# Side-chain changes in a minibinder against an OmpA family protein

The target was an OmpA family protein from Rhodocyclales.

Target sequence: MKLVQRCGIAATVLLLAACGQAPVRTTGQADAVSPVAQEEKALPPVADKPSEAQIMAQVNLDNSVFFPAGGTELDAASLKRLAALAERLKAMEEGIVTLHGYTDHLGSPSYNLAIAEQRVNAVATALRRNGIAATQIRRNAVGSERVPAACRSVQCRRLMRRVELVFGE

Starting binder sequence: QSFFDLFYENSKEILKSLDPKDRDKYLIGLFKLIQENYFKTGDEEFYNKAKKVFIELIKKFPGPEQ

Predicted starting complex, target first:
């Protein structure tokens, strides 16, 4: 959707063809020899599927804050943790943090993106109230896209409903 | 702003014209474009405004639950 691509002043009224008036008139076809243009990150042999316990063990508890189903507000424990993580970030020279927002698999994928985005915003706001500049914070709402299929128990789903902070992007 | 009002209204009309099962795909694609633009440009103001439009569209056209 090129509509949201900003090309300077923007053809706000021109919906799809605003900046590119000529989709390239390509008349050539060059199928004579298609180089392998991309190394296939060839599907590796299927790795063993992680068990639910392995999925839960991979969650970084120290660098995450967790949410109830459908919730987007931070509780007092989460605010305290974020204050501590903000101090860690201030100690880094030019530190950057990326916020990855996740949900469990319940609900529609698009709704889960909205929930994840709201969770990321809440965390970003808390970090900014603790003195972190907006330019130090990157926001990445993932939603439910990467929830492993084996993650079905209540305990596993609770761990999926989180914002995870990754330092040093 | 008039751009974001137009963005909302055009997207709303598109969503109304889609079968409900296709609305979720459209909304996911829309958000990915918004986020891709943010990653490329770093334009916080545009990203925040575009996300608000996305959230309002989600409220109006909730996708099917799983």
């Amino acid at each position: 959707m090129k509509l949201v691509q900003r090309c300077g002043i923007a053809a706000t009224v021109l919906l799809l063809a605003a900046c590119g008036q000529a989709p390239v008139r390509t008349t050539g076809q060059a199928d004579a020899v298609s180089p392998v243009a991309q190394e296939e990150k060839a599907l590796p042999p299927v790795a063993d599927k992680p068990s639910e316990a392995q999925i839960m063990a991979q969650v970084n508890l120290d660098n995450s804050v967790f949410f109830p189903a459908g919730g987007t507000e931070l509780d007092a424990a989460s605010l305290k943790r974020l204050a501590a993580l903000a101090e860690r970030l201030k100690a880094m020279e030019e530190g950057i943090v990326t916020l990855h927002g996740y949900t469990d698999h319940l609900g529609s994928p698009s709704y889960n993106l909205a929930i994840a985005e709201q969770r990321v915003n809440a965390v970003a706001t808390a970090l900014r109230r603790n003195g972190i500049a907006a330019t130090q914070i990157r926001r990445n709402a993932v939603g439910s896209e990467r929830v492993p299929a084996a993650c079905r128990s209540v305990q596993c789903r609770r761990l999926m409903r989180r914002v995870e902070l990754v330092f040093g992007e | 702003q008039s751009f974001f009002d137009l963005f909302y209204e055009n997207s709303k009309e598109i969503l109304k014209s889609l079968d409900p099962k296709d609305r979720d795909k459209y909304l996911i694609g829309l958000f990915k474009l918004i986020q891709e633009n943010y990653f490329k440009t770093g334009d916080e103001e545009f990203y925040n405004k575009a996300k608000k439009v996305f959230i309002e569209l989600i409220k109006k056209f909730p996708g099917p639950e799983q």

All structures and outcomes described here were predicted by computer, and none was measured in the laboratory.

## Phe46Asp/Ile58Trp/Gln66Met

The first candidate, Phe46Asp/Ile58Trp/Gln66Met, ranked far lower than its parent, the starting design. Binder Ile58, in helix 3, had rested against target Ser110 and Tyr111, and the binder's terminal Gln66 against target Pro109, while Phe46 had no consistent partner. The candidate could not be placed reliably on the target. Tryptophan may have been too bulky, or aspartate may have unsettled the binder's fold, but the effects could not be separated.

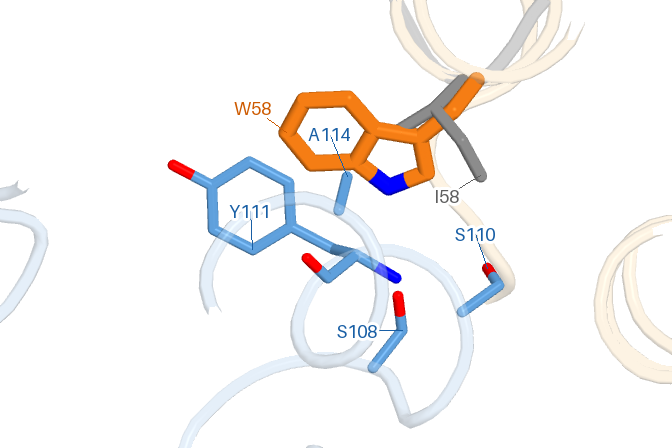
Ile58Trp, laid onto the parent's pose near target Ser108, Ser110, Tyr111 and Ala114, with the old side chain gray, the new one orange and target residues blue. These views use one predicted model apiece and draw its polar contacts as dashes; only those that persist from model to model count as bonds in the text.

## Asp24Glu

Asp24Glu gave a poorer predicted binder. In the parent, Asp24 of helix 2 hydrogen-bonded to both the backbone and the side chain of target Ser110. With glutamate, the binding arrangement became uncertain. Because the charge was conserved, the extra methylene probably put the carboxylate out of register with these partners.

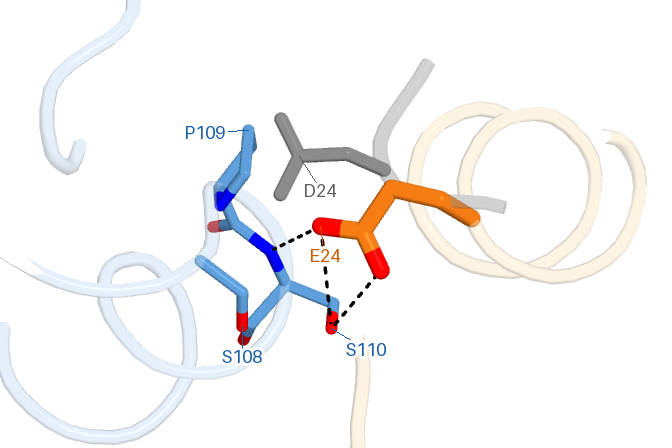
Asp24Glu beside target Ser108, Pro109 and Ser110.

## Leu33Arg/Glu44Pro/Ile55Phe

Leu33Arg/Glu44Pro/Ile55Phe ranked about level with the parent and was not kept. Binder position 33 made no lasting contact in either form. Proline removed Glu44's salt bridge to target Arg139, whereas Phe55 lay against target Ala114 and Gln118, where isoleucine had only grazed Gln118. The binder shifted, gaining contact with target Pro109 and losing some with Asn140 and Ala141. Gains and losses may have cancelled.

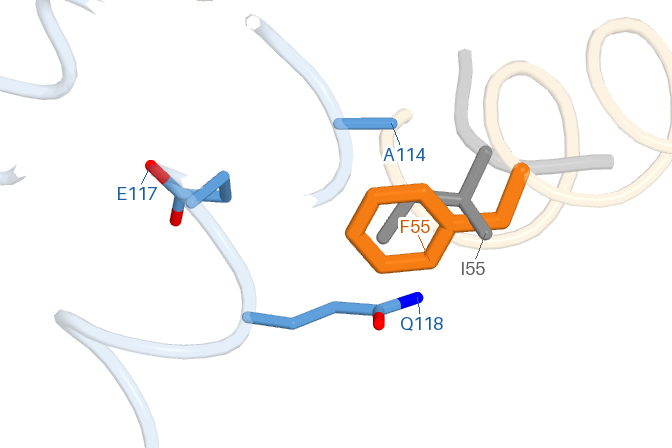
Ile55Phe with target Ala114, Glu117 and Gln118.

## Ile58Val

With Ile58Val, the binder was predicted to bind far more tightly, and this candidate became the parent. Valine touched the same target residues as isoleucine, Ser110 and Tyr111, so its own contacts did not explain the gain. The binder did shift, however, bringing its Asp24 against target Pro109. Removing one carbon while keeping a branched, nonpolar side chain may have let the helices settle more comfortably.

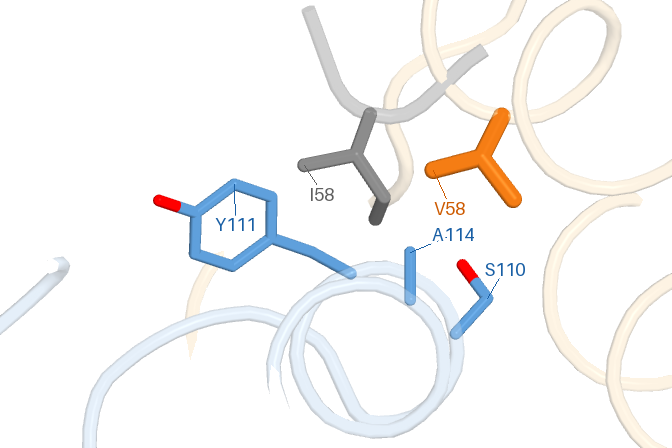
Ile58Val near target Ser110, Tyr111 and Ala114.

## Tyr47Phe

Tyr47Phe underperformed the new parent in silico. Binder Tyr47 had lain against target Arg139, and phenylalanine kept that contact while adding one with target Glu117. The hydroxyl may have suited these charged surroundings, although no lost hydrogen bond accounted for the decline.

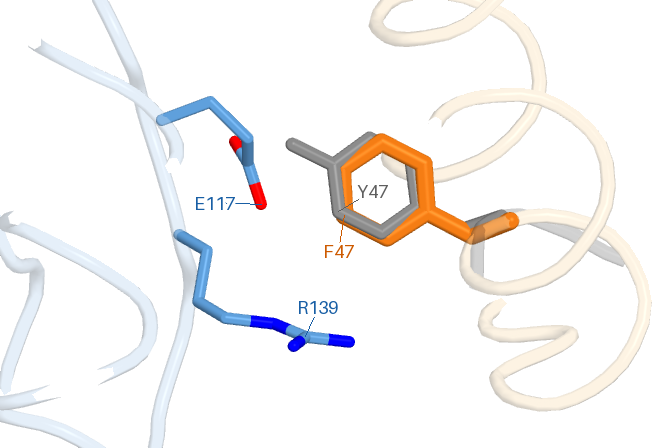
Tyr47Phe with target Glu117 and Arg139.

## Tyr38Trp

The modelled interaction became much weaker with Tyr38Trp. Binder Tyr38, in helix 2, had hydrogen-bonded to the backbone of target Ile137 and leaned on Arg139 in the same strand. The tryptophan candidate had no dependable placement. An indole is larger than a phenol and carries its donor elsewhere, so it probably could not reproduce both contacts.

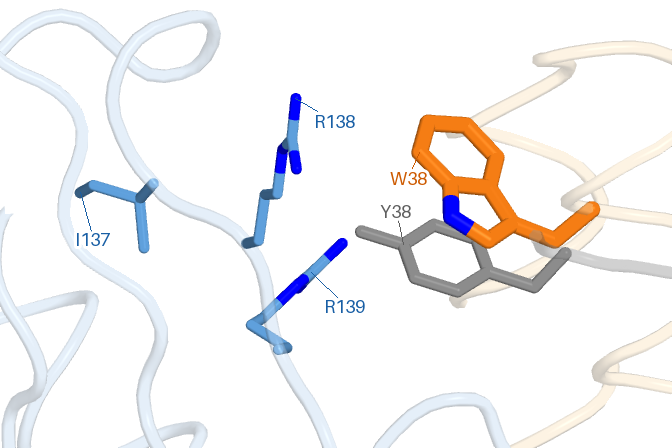
Tyr38Trp beside target Ile137, Arg138 and Arg139.

## Leu27Phe

Leu27Phe ranked far below the parent. Both side chains touched target Ser110, but with phenylalanine present, the neighbouring binder residue Ile28 lost its own contact with that serine. The rigid ring may have crowded a closely fitted spot, though the visible difference was small for so large a decline.

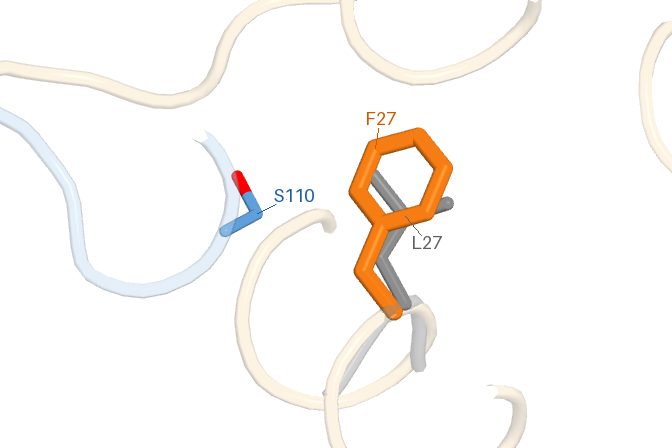
Leu27Phe next to target Ser110.

## Tyr26Leu

Tyr26Leu left predicted binding essentially unchanged, and the parent was retained. Neither residue at this helix 2 position engaged the target consistently, which probably explained the tolerance. A new contact between binder Glu65 and target Gly107 brought no evident benefit.

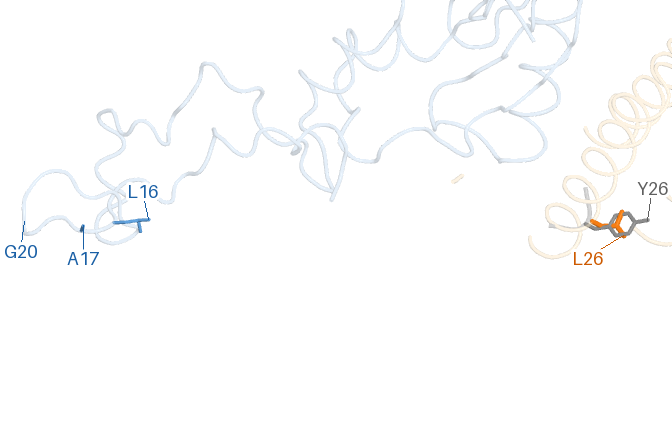
Tyr26Leu, drawn with target Leu16, Ala17 and Gly20.

## Phe31Tyr

Phe31Tyr made a much poorer predicted binder. Binder Phe31 sat among target Leu113, Glu117 and Ala141, between a helix and a strand. Tyrosine preserved these contacts and even added a hydrogen bond to Glu117, so the contacts alone did not explain the result. One possibility was that stripping water from a hydroxyl in this partly nonpolar site cost more than the bond returned.

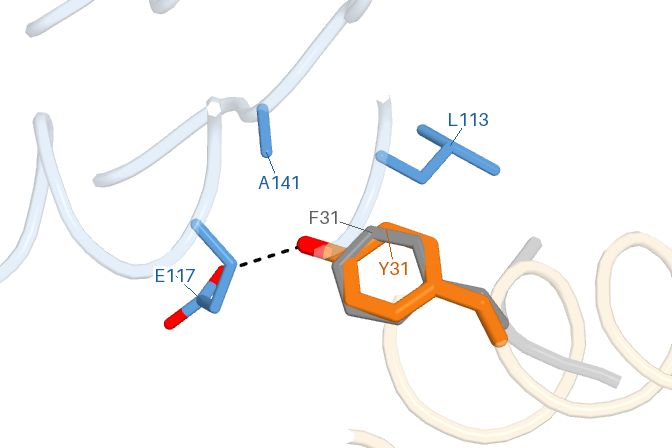
Phe31Tyr among target Leu113, Glu117 and Ala141.

## Phe31Val/Tyr38Lys/Gln66Asn

Phe31Val/Tyr38Lys/Gln66Asn underperformed by a wide margin in silico, and its position on the target was uncertain. It removed the binder ring that met target Leu113, Glu117 and Ala141, together with the tyrosine that engaged target Ile137 and Arg139. Binder Gln66 had only brushed the target around His105 to Pro109. Valine may have left a gap, and lysine may have been repelled by Arg139, but neither was tested alone.

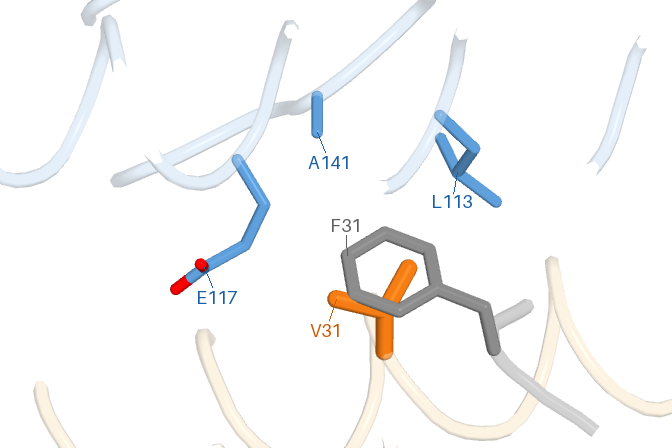
Phe31Val with target Leu113, Glu117 and Ala141.

## Asn10Val/Tyr47Trp/Asn48Leu

The Asn10Val/Tyr47Trp/Asn48Leu candidate was predicted to bind far more weakly. Binder position 10, in helix 1, had no regular target partner before or after. Trp47 lay against target Glu117 instead of Arg139, and Leu48 could not replace asparagine's hydrogen bond to that arginine. Binder Tyr38 also lost its packing there. The common thread suggested a loosened hold on Arg139, without singling out one change.

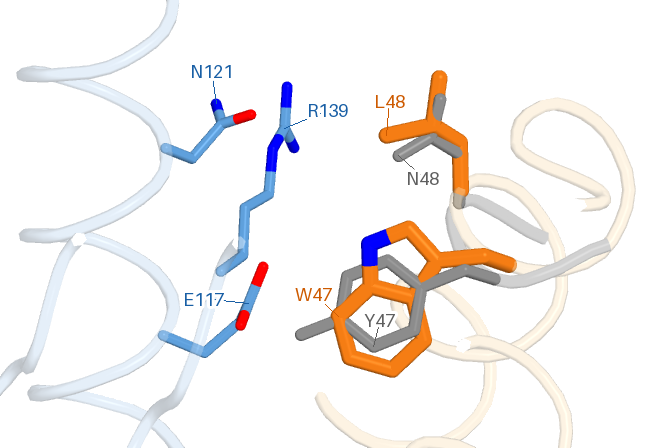
Tyr47Trp/Asn48Leu near target Glu117, Asn121 and Arg139.

## Lys32Gln

Lys32Gln sharply weakened the modelled interaction. Binder Lys32, in helix 2, had formed a salt bridge with Glu145 in a target loop, and no well-defined complex emerged with glutamine. A neutral amide can donate hydrogen bonds, so its failure as a substitute suggested that the positive charge mattered.

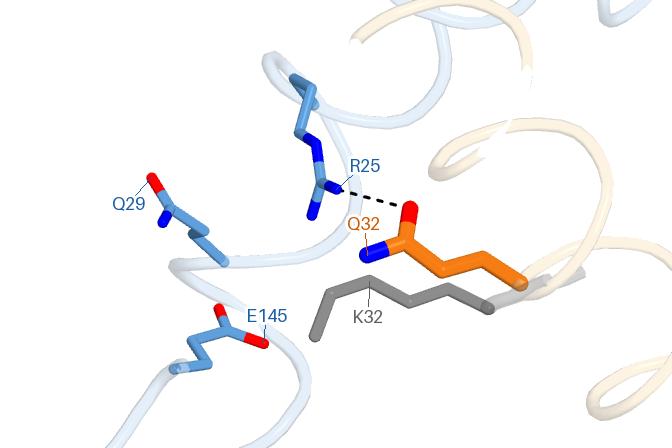
Lys32Gln with target Arg25, Gln29 and Glu145.

## Asp24Gly/Phe39Val/Phe46Met

Asp24Gly/Phe39Val/Phe46Met ranked much lower and could not be positioned with confidence. In the parent, Asp24 had touched target Pro109 and hydrogen-bonded to Ser110, Phe39 had covered target Arg139 and Asn140, and Phe46 had met target Ile9. Glycine removed the carboxylate and tends to destabilize helices, making it a plausible cause, but the other changes may have contributed.

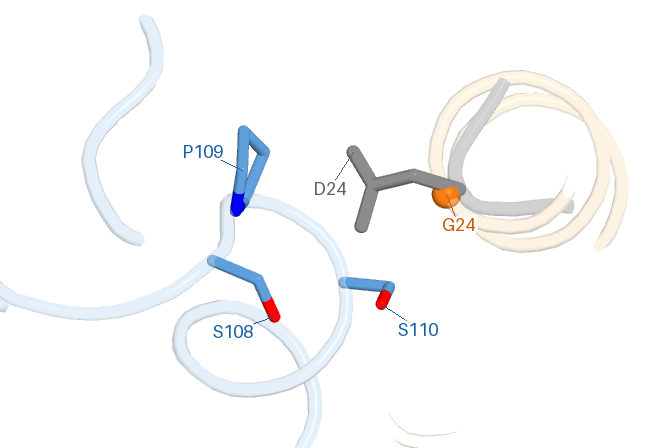
Asp24Gly, laid onto the parent's pose beside target Ser108, Pro109 and Ser110.

## Glu45Arg

Glu45Arg performed much like the parent in silico and was not carried forward. Binder Glu45 had made only glancing contact with target Arg6, and the new arginine found no stable partner. Although the binder shifted, this helix 3 position seemed too peripheral for a charge reversal to matter.

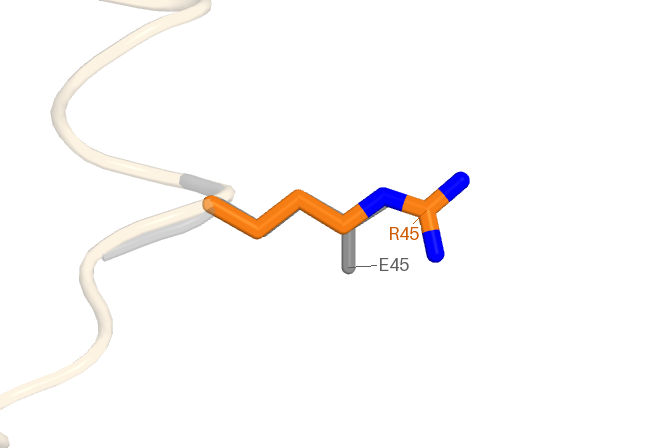
Glu45Arg, with the parent laid onto the new pose and no target residue near enough to draw.

## Lys32Glu

Lys32Glu produced a far poorer predicted binder. The change put a negative charge where the binder's lysine had paired with target Glu145, and no reliable binding arrangement remained. Repulsion was possible, but since neutral glutamine had also fared badly, loss of the salt bridge was the simpler explanation for both.

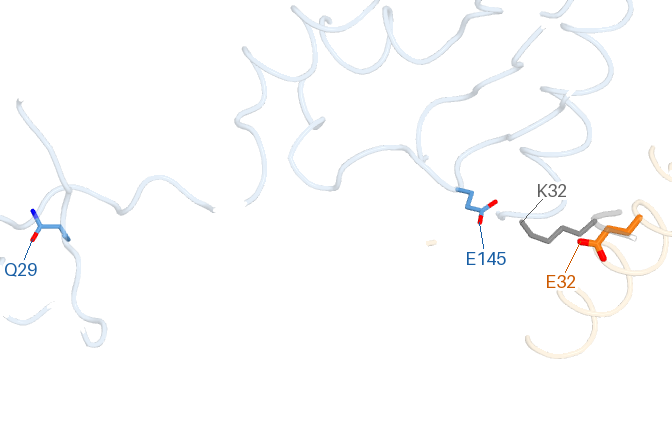
Lys32Glu with target Gln29 and Glu145.

## Ile28Val

Ile28Val outperformed the parent in silico and replaced it, with Val58 retained. The smaller helix 2 side chain still contacted target Pro109, Ser110 and Leu113. As the binder shifted, its Asp24 gained a hydrogen bond to target Ser108, and its Tyr38 gained one to the backbone of target Arg139. As at position 58, trimming an isoleucine appeared to help indirectly, by letting other residues sit better.

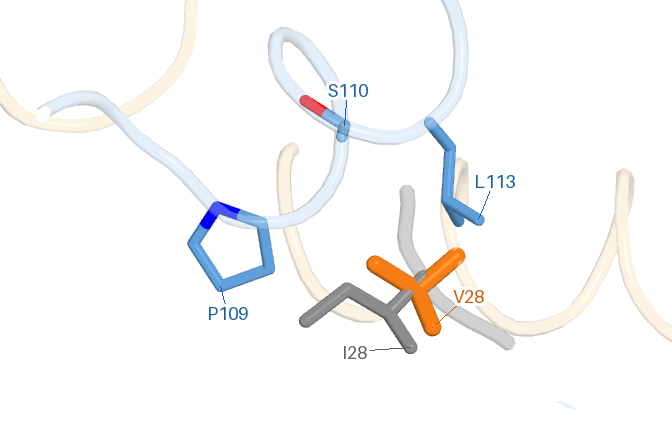
Ile28Val beside target Pro109, Ser110 and Leu113.

## Phe39His/Tyr47Phe/Lys51Phe

The modelled interaction grew stronger with Phe39His/Tyr47Phe/Lys51Phe, which became the parent. Binder His39 kept the contact with target Asn140 and added a hydrogen bond to the backbone of Arg139. Binder Phe47 stayed against target Glu117, but lost the hydrogen bond that tyrosine had by then made to it, as well as the contact with Arg139.

Binder Lys51 had formed a salt bridge with target Glu117 while lying close to the like charge of Arg139. Phenylalanine gave up both and spread across target Ala114, Glu117 and Gln118. In the shifted complex, binder Phe31 gained contact with target Glu117, binder Phe54 reached target Ser110, and binder Gln66 formed a backbone hydrogen bond with target Gly107. Binder Val58 parted from target Ala114.

Broader packing and relief of repulsion may have outweighed the lost salt bridge, but no single change could be credited. Tyr47Phe alone had been unfavourable in an earlier parent, so its cost was presumably offset or altered in this setting.

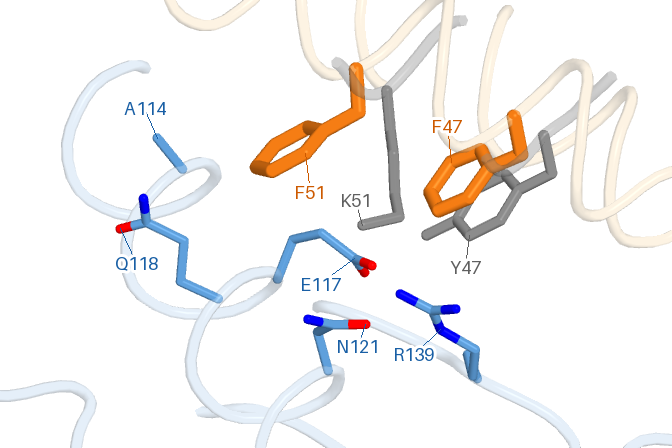
Tyr47Phe/Lys51Phe with target Ala114, Glu117, Gln118, Asn121 and Arg139.

## Ile55Thr

Ile55Thr made no appreciable difference to the ranking and was not adopted. Binder Ile55 had rested on target Gln118, whereas threonine only skimmed Ala114 and Gln118. The backbone bond between binder Gln66 and target Gly107 also disappeared. Neither interaction seemed essential, in keeping with the earlier neutral candidate that carried phenylalanine at position 55.

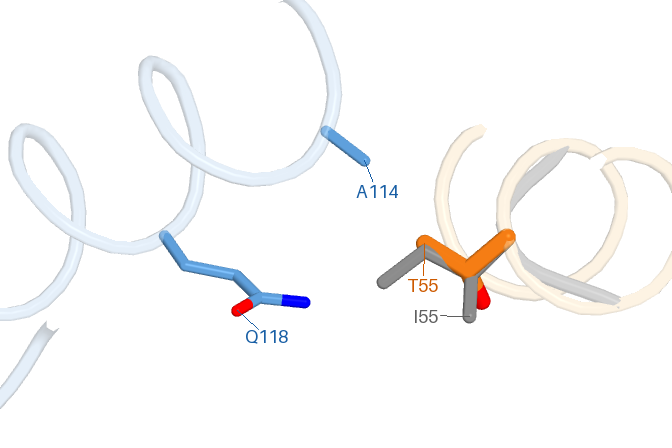
Ile55Thr near target Ala114 and Gln118, with the parent laid onto the new pose.

## Ile28Val/Phe39His/Tyr47Phe/Lys51Phe/Ile58Val

The best design combined Ile28Val/Phe39His/Tyr47Phe/Lys51Phe/Ile58Val. It ranked far higher than the starting design, and its interface was predicted with confidence.

Final binder sequence: QSFFDLFYENSKEILKSLDPKDRDKYLVGLFKLIQENYHKTGDEEFFNKAFKVFIELVKKFPGPEQ

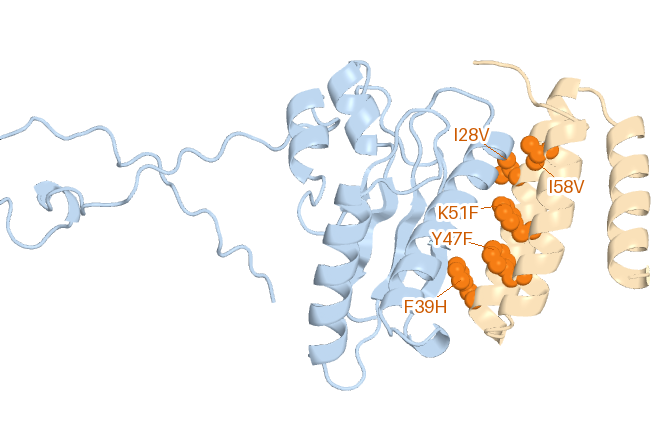
The whole final complex, with the target pale blue, the binder pale orange and the side chains that differ from the start as orange spheres.

## What the predictions favoured

Around target Pro109 to Leu113, the predictions favoured compact binder side chains. Valine surpassed isoleucine at positions 28 and 58, leucine was much preferred to phenylalanine at 27, and aspartate, hydrogen-bonded to target Ser110, was preferred to glutamate at 24.

Further along helix 2, they favoured phenylalanine at 31 against target Leu113, Glu117 and Ala141, a positive lysine at 32 opposite target Glu145, and tyrosine at 38 beside target Arg139. Binder Gln35, which was never varied, and His39 supplied further hydrogen bonds to that target strand. On helix 3, Phe47, Phe51 and the unvaried Phe54 covered the target helix from Ser110 to Gln118. His39, Phe47 and Phe51 were supported only as a set, while binder positions 26, 45 and 55 tolerated the changes tried.

The predictions argued against adding bulk near target Ser110, placing a hydroxyl on binder Phe31, neutralizing or reversing the charge of binder Lys32, and stripping away several contacts with target Arg139 without compensation. They favoured side chains of fitting size and polarity, and an added contact was no guarantee of a better design.